Client: A histidine sits in a loop at one end of the site on my target, the flagellar transcriptional regulator FlhD from Burkholderiales. What suits it and its neighbours?

Target: MNDATPLNAVQHLNFETLSLIRDSARSDLATACCQFGLHPDQLRTITALSPTDLMQIVASTGNVLLFAPRDDIDLLLAAPRTVIPILASARSHGPARAPAATS

Starting minibinder: SEEEYEEIKNKILENVAEEIGKLSKDELRDFLLNDMDEVAKVFKKRGLPLDKFFDFLESLAENFKDDPDYEKIKKKIRKTRKKLSQ

Modelled complex:
Amino acid sequence: MNDATPLNAVQHLNFETLSLIRDSARSDLATACCQFGLHPDQLRTITALSPTDLMQIVASTGNVLLFAPRDDIDLLLAAPRTVIPILASARSHGPARAPAATS
Amino acid sequence: SEEEYEEIKNKILENVAEEIGKLSKDELRDFLLNDMDEVAKVFKKRGLPLDKFFDFLESLAENFKDDPDYEKIKKKIRKTRKKLSQ
């Protein structure tokens, strides 16, 4: 899909998700880490993207969802309803990437 | 940075504590006796602040000091901490 066509449904979902993450991270980076399970370096990369950059990335992904279900989805689906929000909150913040100079 | 990672882990604990705080007293009793160990296992697996989590649970257990289950709750917390904190 190399054409300059409108976004397909998966691309729209990717764009909306990236936009939400970027806005959340610009507001409060630590909160966004907790909310989306992403590493702070990943969030910094996303916040540095312009809206044009986001659109170009999304248009280049084809029909692939950028965001997978969390690795503990089966635990959440099996848990008692009172425990689900507790387990959902206890998430990892993504794997560390190679450190970049942050000074 | 290492400090940034610790701050995020502490914020995760704060979020967990907030959700536990929404439980009624009956729900909290059931949680401490039957479900807390699963949450503690997740904390250990994900490198979250496990000792702080158990300290929080012990403080919550004091809400049950006049409850017949008080000693059972405290024993469960200590047993789980011993099992997972090795």
């Amino acid at each position: 899909m190399n054409d300059a066509t409108p976004l397909n449904a998966v691309q729209h979902l990717n764009f909306e998700t990236l936009s939400l993450i970027r806005d959340s991270a610009r507001s409060d980076l630590a909160t966004a880490c907790c909310q989306f399970g992403l590493h702070p370096d990943q969030l910094r990369t996303i916040t540095a993207l312009s809206p044009t950059d986001l659109m170009q990335i999304v248009a280049s992904t084809g029909n692939v969802l950028l965001f997978a279900p969390r690795d503990d989805i089966d635990l959440l689906l099996a848990a008692p309803r009172t425990v689900i929000p507790i387990l959902a909150s206890a998430r990892s913040h993504g794997p560390a990437r190679a450190p970049a100079a942050t000074s | 940075s290492e400090e940034e990672y610790e701050e995020i882990k502490n914020k995760i604990l704060e979020n967990v504590a907030e959700e536990i705080g929404k439980l009624s007293k009956d729900e909290l009793r059931d949680f401490l006796l039957n479900d807390m160990d699963e949450v503690a296992k997740v904390f250990k697996k994900r490198g979250l602040p496990l000792d702080k989590f158990f300290d929080f649970l012990e403080s919550l257990a004091e809400n049950f000091k006049d409850d017949p289950d008080y000693e059972k709750i405290k024993k469960k917390i200590r047993k789980t901490r011993k099992k997972l904190s090795q």

Consultant: Every structure and binding effect here is computed, with no experimental measurement behind it. Each step alters the reference, meaning the best design so far. Swapped residues are always the binder's, and the partners they touch are the target's.

Client: What about Ile8→His with Ile20→Ala? Both are in helix 1, Ile8 against Ala30, Cys33, Pro40 and His93, and Ile20 against Ile86.

Consultant: The pair scores far below the reference. No reliable complex emerges, perhaps because two hydrophobic contacts are weakened at once.

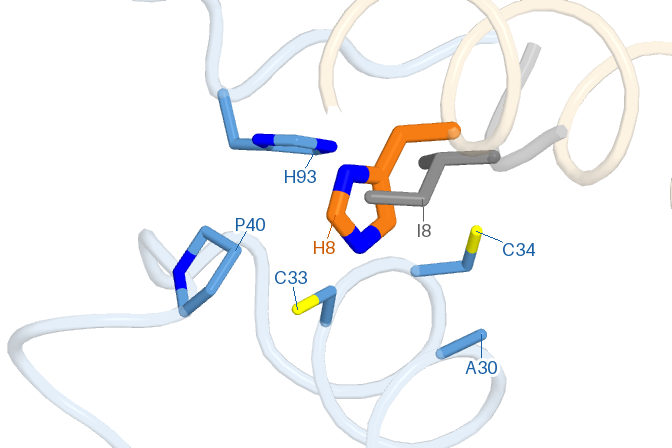
Ile8→His near target Ala30, Cys33, Pro40 and His93, with the old side chain gray, the new one orange and target residues blue. Here and below, any dashes link polar atoms that lie close in one sampled model; the description keeps to bonds found in a majority of the models.

Client: And Glu19→Val with Leu48→Glu? Glu19 lies against Pro85 and Ile86, and loop residue Leu48 against Ala90.

Consultant: Predicted affinity is lower. Val19 keeps both partners, but Glu48 only grazes Ala90 and Arg91. A charge may suit the alanine's methyl group poorly.

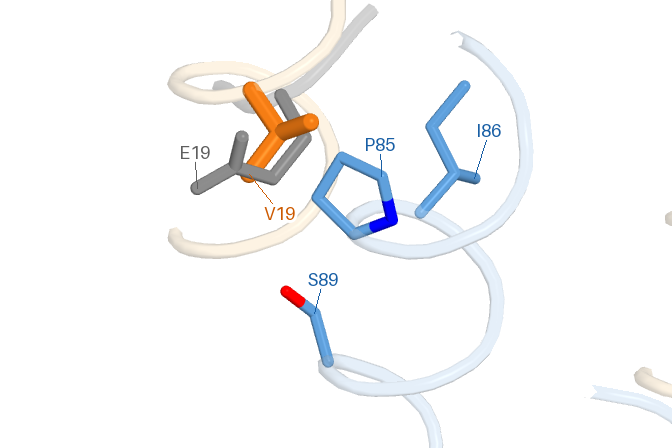
Glu19→Val beside target Pro85, Ile86 and Ser89.

Client: Suppose Ile20→Trp, on Ile86, comes with Leu23→Thr, in a loop that brushes Thr82 and Ile86?

Consultant: That is expected to hurt badly. The binder's placement becomes uncertain; tryptophan may be too bulky there.

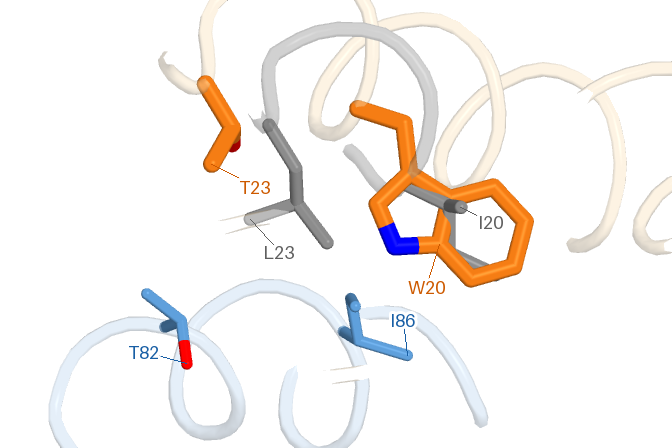
Ile20→Trp and Leu23→Thr near target Thr82 and Ile86.

Client: Next come Glu19→Val, Phe43→Leu and Arg46→Met. In helix 2, Phe43 touches Ala90, while Arg46 pairs with Asp71 and Asp72, touches Ser92 and sits near Arg70.

Consultant: Computed binding goes down sharply, leaving no dependable structure. Methionine cannot form those salt bridges, which may contribute.

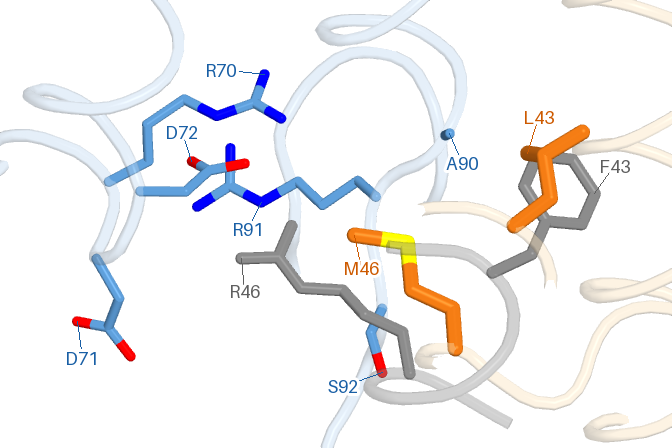
Arg46→Met and Phe43→Leu near target Arg70, Asp71, Asp72 and Ala90.

Client: How do Lys9→Asp and Ile12→Val fare? Lys9 skims His93, and Ile12 rests on Cys34.

Consultant: They score about level, so the reference stays. Asp9 hydrogen-bonds to His93 and Val12 shifts to Ala90, apparently an even trade.

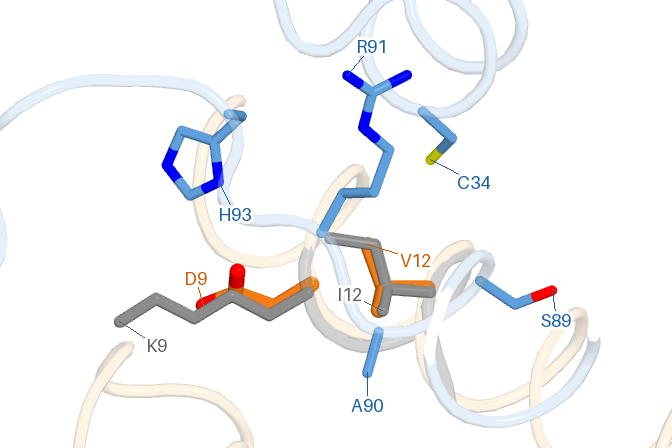
Ile12→Val and Lys9→Asp near target Cys34, Ala90 and His93.

Client: What of Asn15→Arg, Glu19→Pro and Leu50→Ile? Asn15 brushes Cys34 and Ser89, Glu19 covers Pro85 and Ile86, and Leu50 has no lasting partner.

Consultant: This design is predicted to bind far worse and has no trustworthy placement. Proline lacks a backbone NH and plausibly disturbs helix 1.

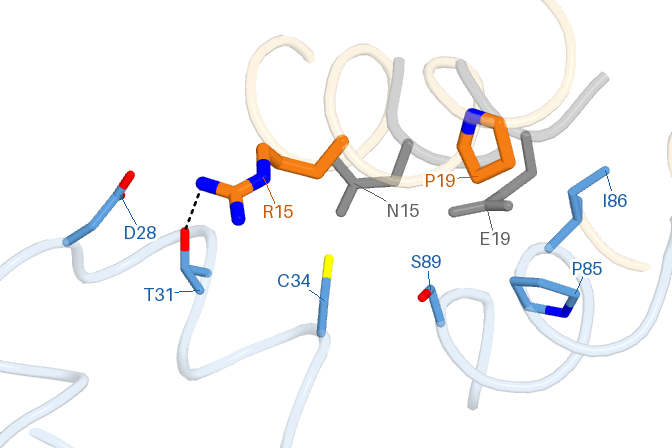
Asn15→Arg and Glu19→Pro near target Cys34, Pro85, Ile86 and Ser89.

Client: And Tyr5→Glu with Arg46→Lys? Tyr5 hydrogen-bonds to His39 and leans on Pro40 and His93; Arg46 bridges to the two aspartates.

Consultant: Predicted affinity is higher, and this becomes the reference. Glu5 hydrogen-bonds to both His39 and His93, while Lys46 keeps a salt bridge to Asp71. A carboxylate may suit the histidines, or lysine may ease repulsion from Arg70; the step cannot separate them.

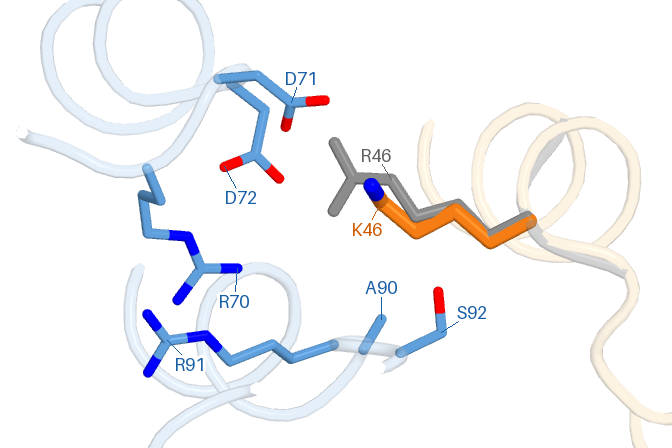
Arg46→Lys near target Arg70, Asp71 and Asp72.

Client: From there, what do Ile8→Leu and Phe31→Ala do? Ile8 occupies the patch around Cys33, and Phe31, in helix 2, touches Ile86.

Consultant: Computed binding hardly moves, and neither is kept. Leu8 holds Ala30, Cys33 and Pro40 but not His93, and Ala31 loses steady contact. The ring at 31 seems dispensable.

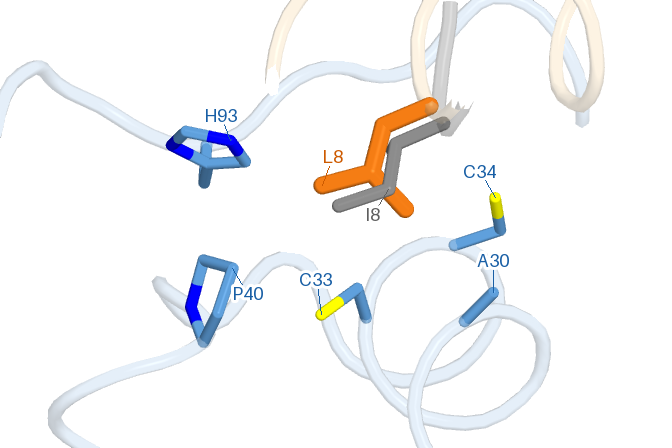
Ile8→Leu among target Ala30, Cys33, Pro40 and His93.

Client: Then Ile8→Tyr in that patch, with Lys11→Ser and Asn15→Val? Lys11 lies along Ala30, Thr31 and Cys34, while Asn15 just reaches Cys34 and Ser89.

Consultant: They score below the reference. Tyr8 hydrogen-bonds to the backbone of Arg91 and His93 but leaves Ala30 and Pro40. Val15 settles against Cys34 and Ser89, while Ser11 merely grazes Cys34. Lost packing around Ala30 probably outweighs the gains.

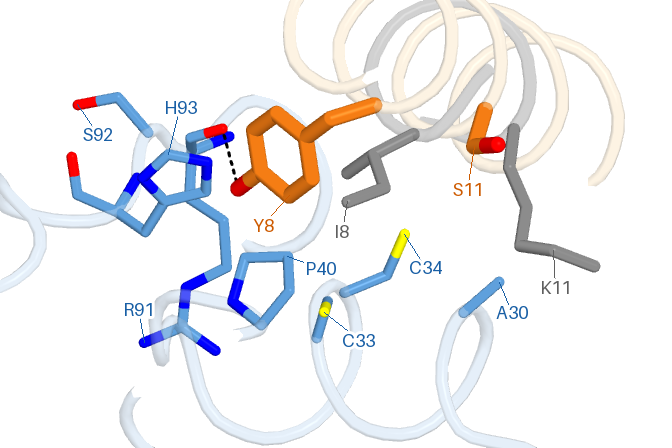
Ile8→Tyr and Lys11→Ser near target Ala30, Cys34, Arg91 and His93.

Client: How about Leu13→Phe, which replaces a residue without steady contacts, and Glu19→Asn, over Pro85 and Ile86?

Consultant: Predicted affinity is essentially unchanged, so the reference stands. Phe13 finds no partner. Asn19 keeps the packing and hydrogen-bonds to Ser89 and the Pro85 backbone, perhaps only replacing bonds to water.

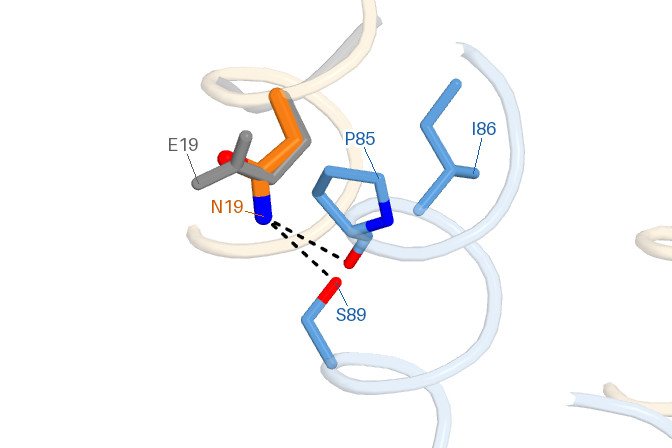
Glu19→Asn beside target Pro85, Ile86 and Ser89.

Client: What happens with Ile12→Ser, Phe53→Leu and Lys72→Glu? Ile12 now touches Cys34 and Ala90; the others, in helices 3 and 4, make no stable contact.

Consultant: Computed binding goes up, and all three enter the reference. Ser12 hydrogen-bonds to the backbone of Ser89 and Arg91, and it joins Ile8 and Lys9 against Ser92, though Lys46 loses Asp71. A smaller side chain may let the target's loop approach, but the two remote swaps could also matter.

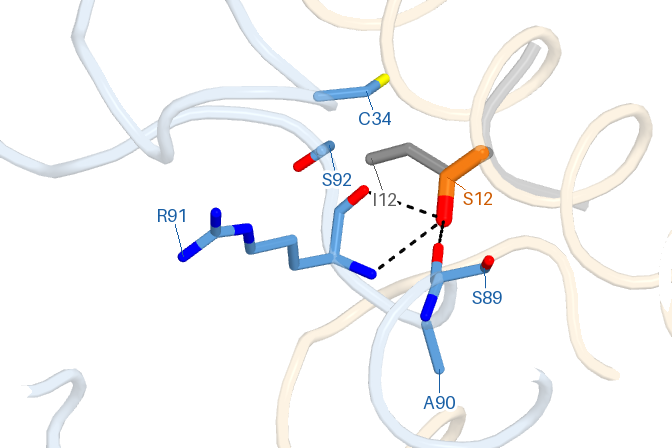
Ile12→Ser near target Cys34, Ser89, Arg91 and Ser92.

Client: Consider Ile8→Tyr, Lys11→Leu and Glu38→Leu. Ile8 and Lys11 share the surface around Ala30, and Glu38, in helix 2, touches Leu75.

Consultant: The combination is expected to hurt. Tyr8 retains its partners this time, but Leu11 loses Thr31 and Leu38 leaves Leu75. The longer original side chains at 11 and 38 may reach better.

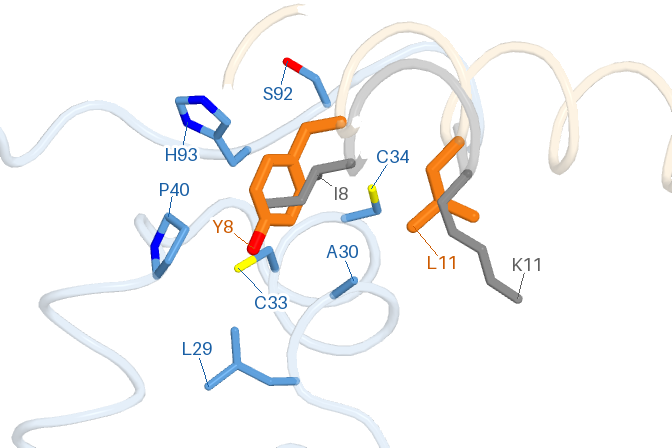
Ile8→Tyr and Lys11→Leu near target Ala30, Cys33, Cys34 and Pro40.

Client: And Glu4→Trp, Glu5→His and Glu38→Phe? Glu4 touches Pro40 and pairs with Arg44, Glu5 bonds to His39, and Glu38 meets Leu75.

Consultant: Predicted affinity is much lower. Trp4 covers His39, Pro40 and His93 but gives up the salt bridge, His5 bonds to His93 instead of His39, and Phe38 only skims Leu87. Extra ring surface seems a poor substitute for those glutamates.

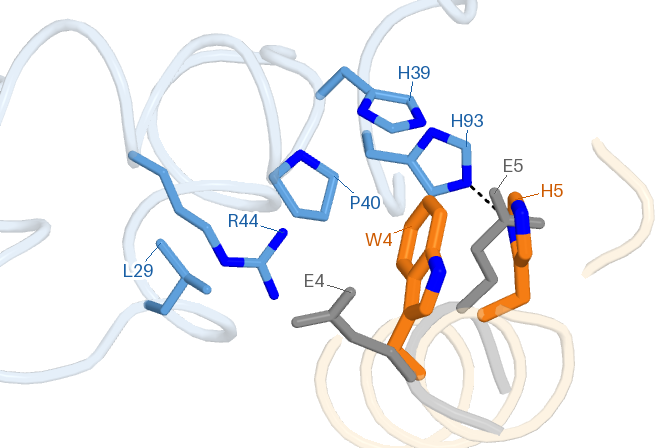
Glu4→Trp and Glu5→His near target His39, Pro40, Arg44 and His93.

Client: What about Leu23→Phe, Asp35→Ala and Leu48→Phe? Leu23 brushes Thr82 and Ile86, Asp35 rests on Val83, and Leu48 on Ala90 and Arg91.

Consultant: They score far below the reference. Phe23 packs more closely and Phe48 keeps its partners, but Ala35 nearly loses Val83, and binder positions 8, 9 and 12 all lose Ser92. Added bulk may displace the target's loop.

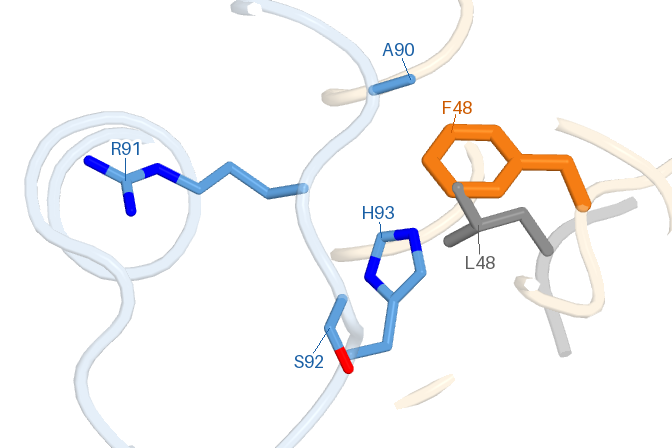
Leu48→Phe beside target Ala90, Arg91, Ser92 and His93.

Client: Take Glu4→Asp, Glu19→Pro and Glu38→Ile, where the glutamates rest on Pro40, on Pro85 and Ile86, and on Leu75, respectively.

Consultant: Computed binding goes down steeply. Asp4 keeps Arg44 but not Pro40, Ile38 moves to Leu87, and Pro19 holds its contacts. Binder Ser12 loses both bonds to the target backbone, consistent with proline distorting helix 1.

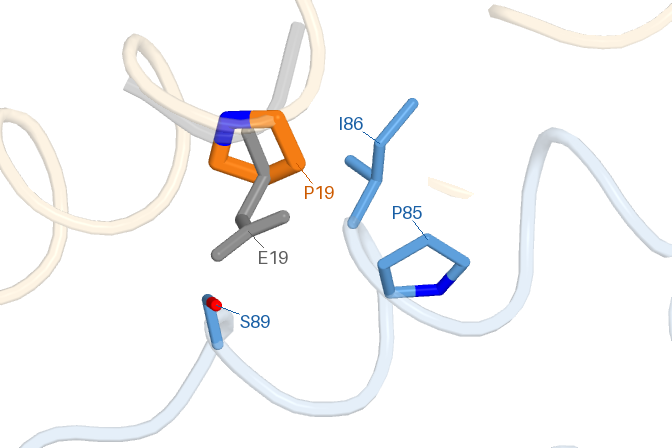
Glu19→Pro beside target Pro85, Ile86 and Ser89.

Client: And Ser12→Ala with Phe43→Ile? Ser12 has those backbone bonds and touches Ser92; Phe43 sits on Ala90.

Consultant: The pair roughly ties with the reference and is not adopted. Ala12 keeps Ser92 without the hydrogen bonds, and Ile43 scarcely reaches Ala90. Small size at 12 may therefore matter more than the hydroxyl.

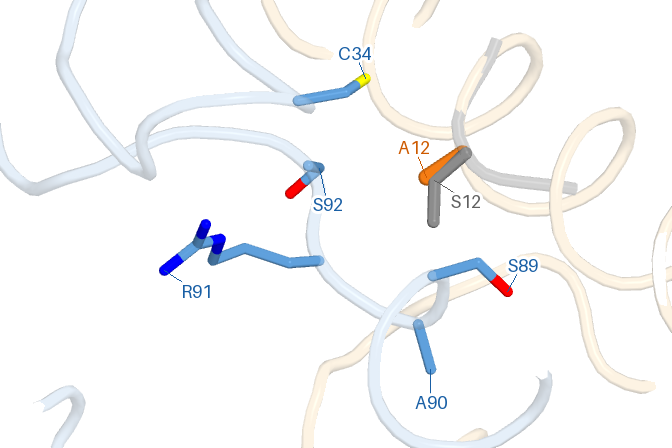
Ser12→Ala near target Ser89, Ala90, Arg91 and Ser92.

Client: Which design comes out best?

Consultant: The one carrying Tyr5→Glu, Ile12→Ser, Arg46→Lys, Phe53→Leu and Lys72→Glu. It is predicted to bind far better than the start, with a confidently modelled interface.

Final design: SEEEEEEIKNKSLENVAEEIGKLSKDELRDFLLNDMDEVAKVFKKKGLPLDKLFDFLESLAENFKDDPDYEEIKKKIRKTRKKLSQ

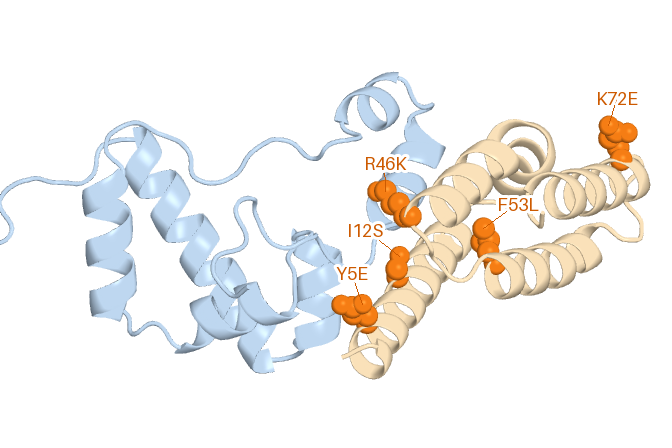
The final complex, with the target pale blue, the binder pale orange and side chains that differ from the start as orange spheres.

Client: So what does this target want?

Consultant: The swaps come in groups, so single-position lessons are inferences. In helix 1, the predictions favor glutamates at 4 and 5 facing target Arg44, His39 and His93, an aliphatic residue at 8, lysine at 11 along Ala30 and Thr31, and a small residue at 12 beside Ser92. They also favor keeping binder Ile20 and Val39 on Ile86, Asp35 on Val83, Glu38 on Leu75, Leu48 on Ala90, and lysine at 46, which ends up paired with Asp72. They disfavor combinations that put proline at 19, add bulky rings at 20 or at 23 and 48, or pull helix 1 away from target Ser92.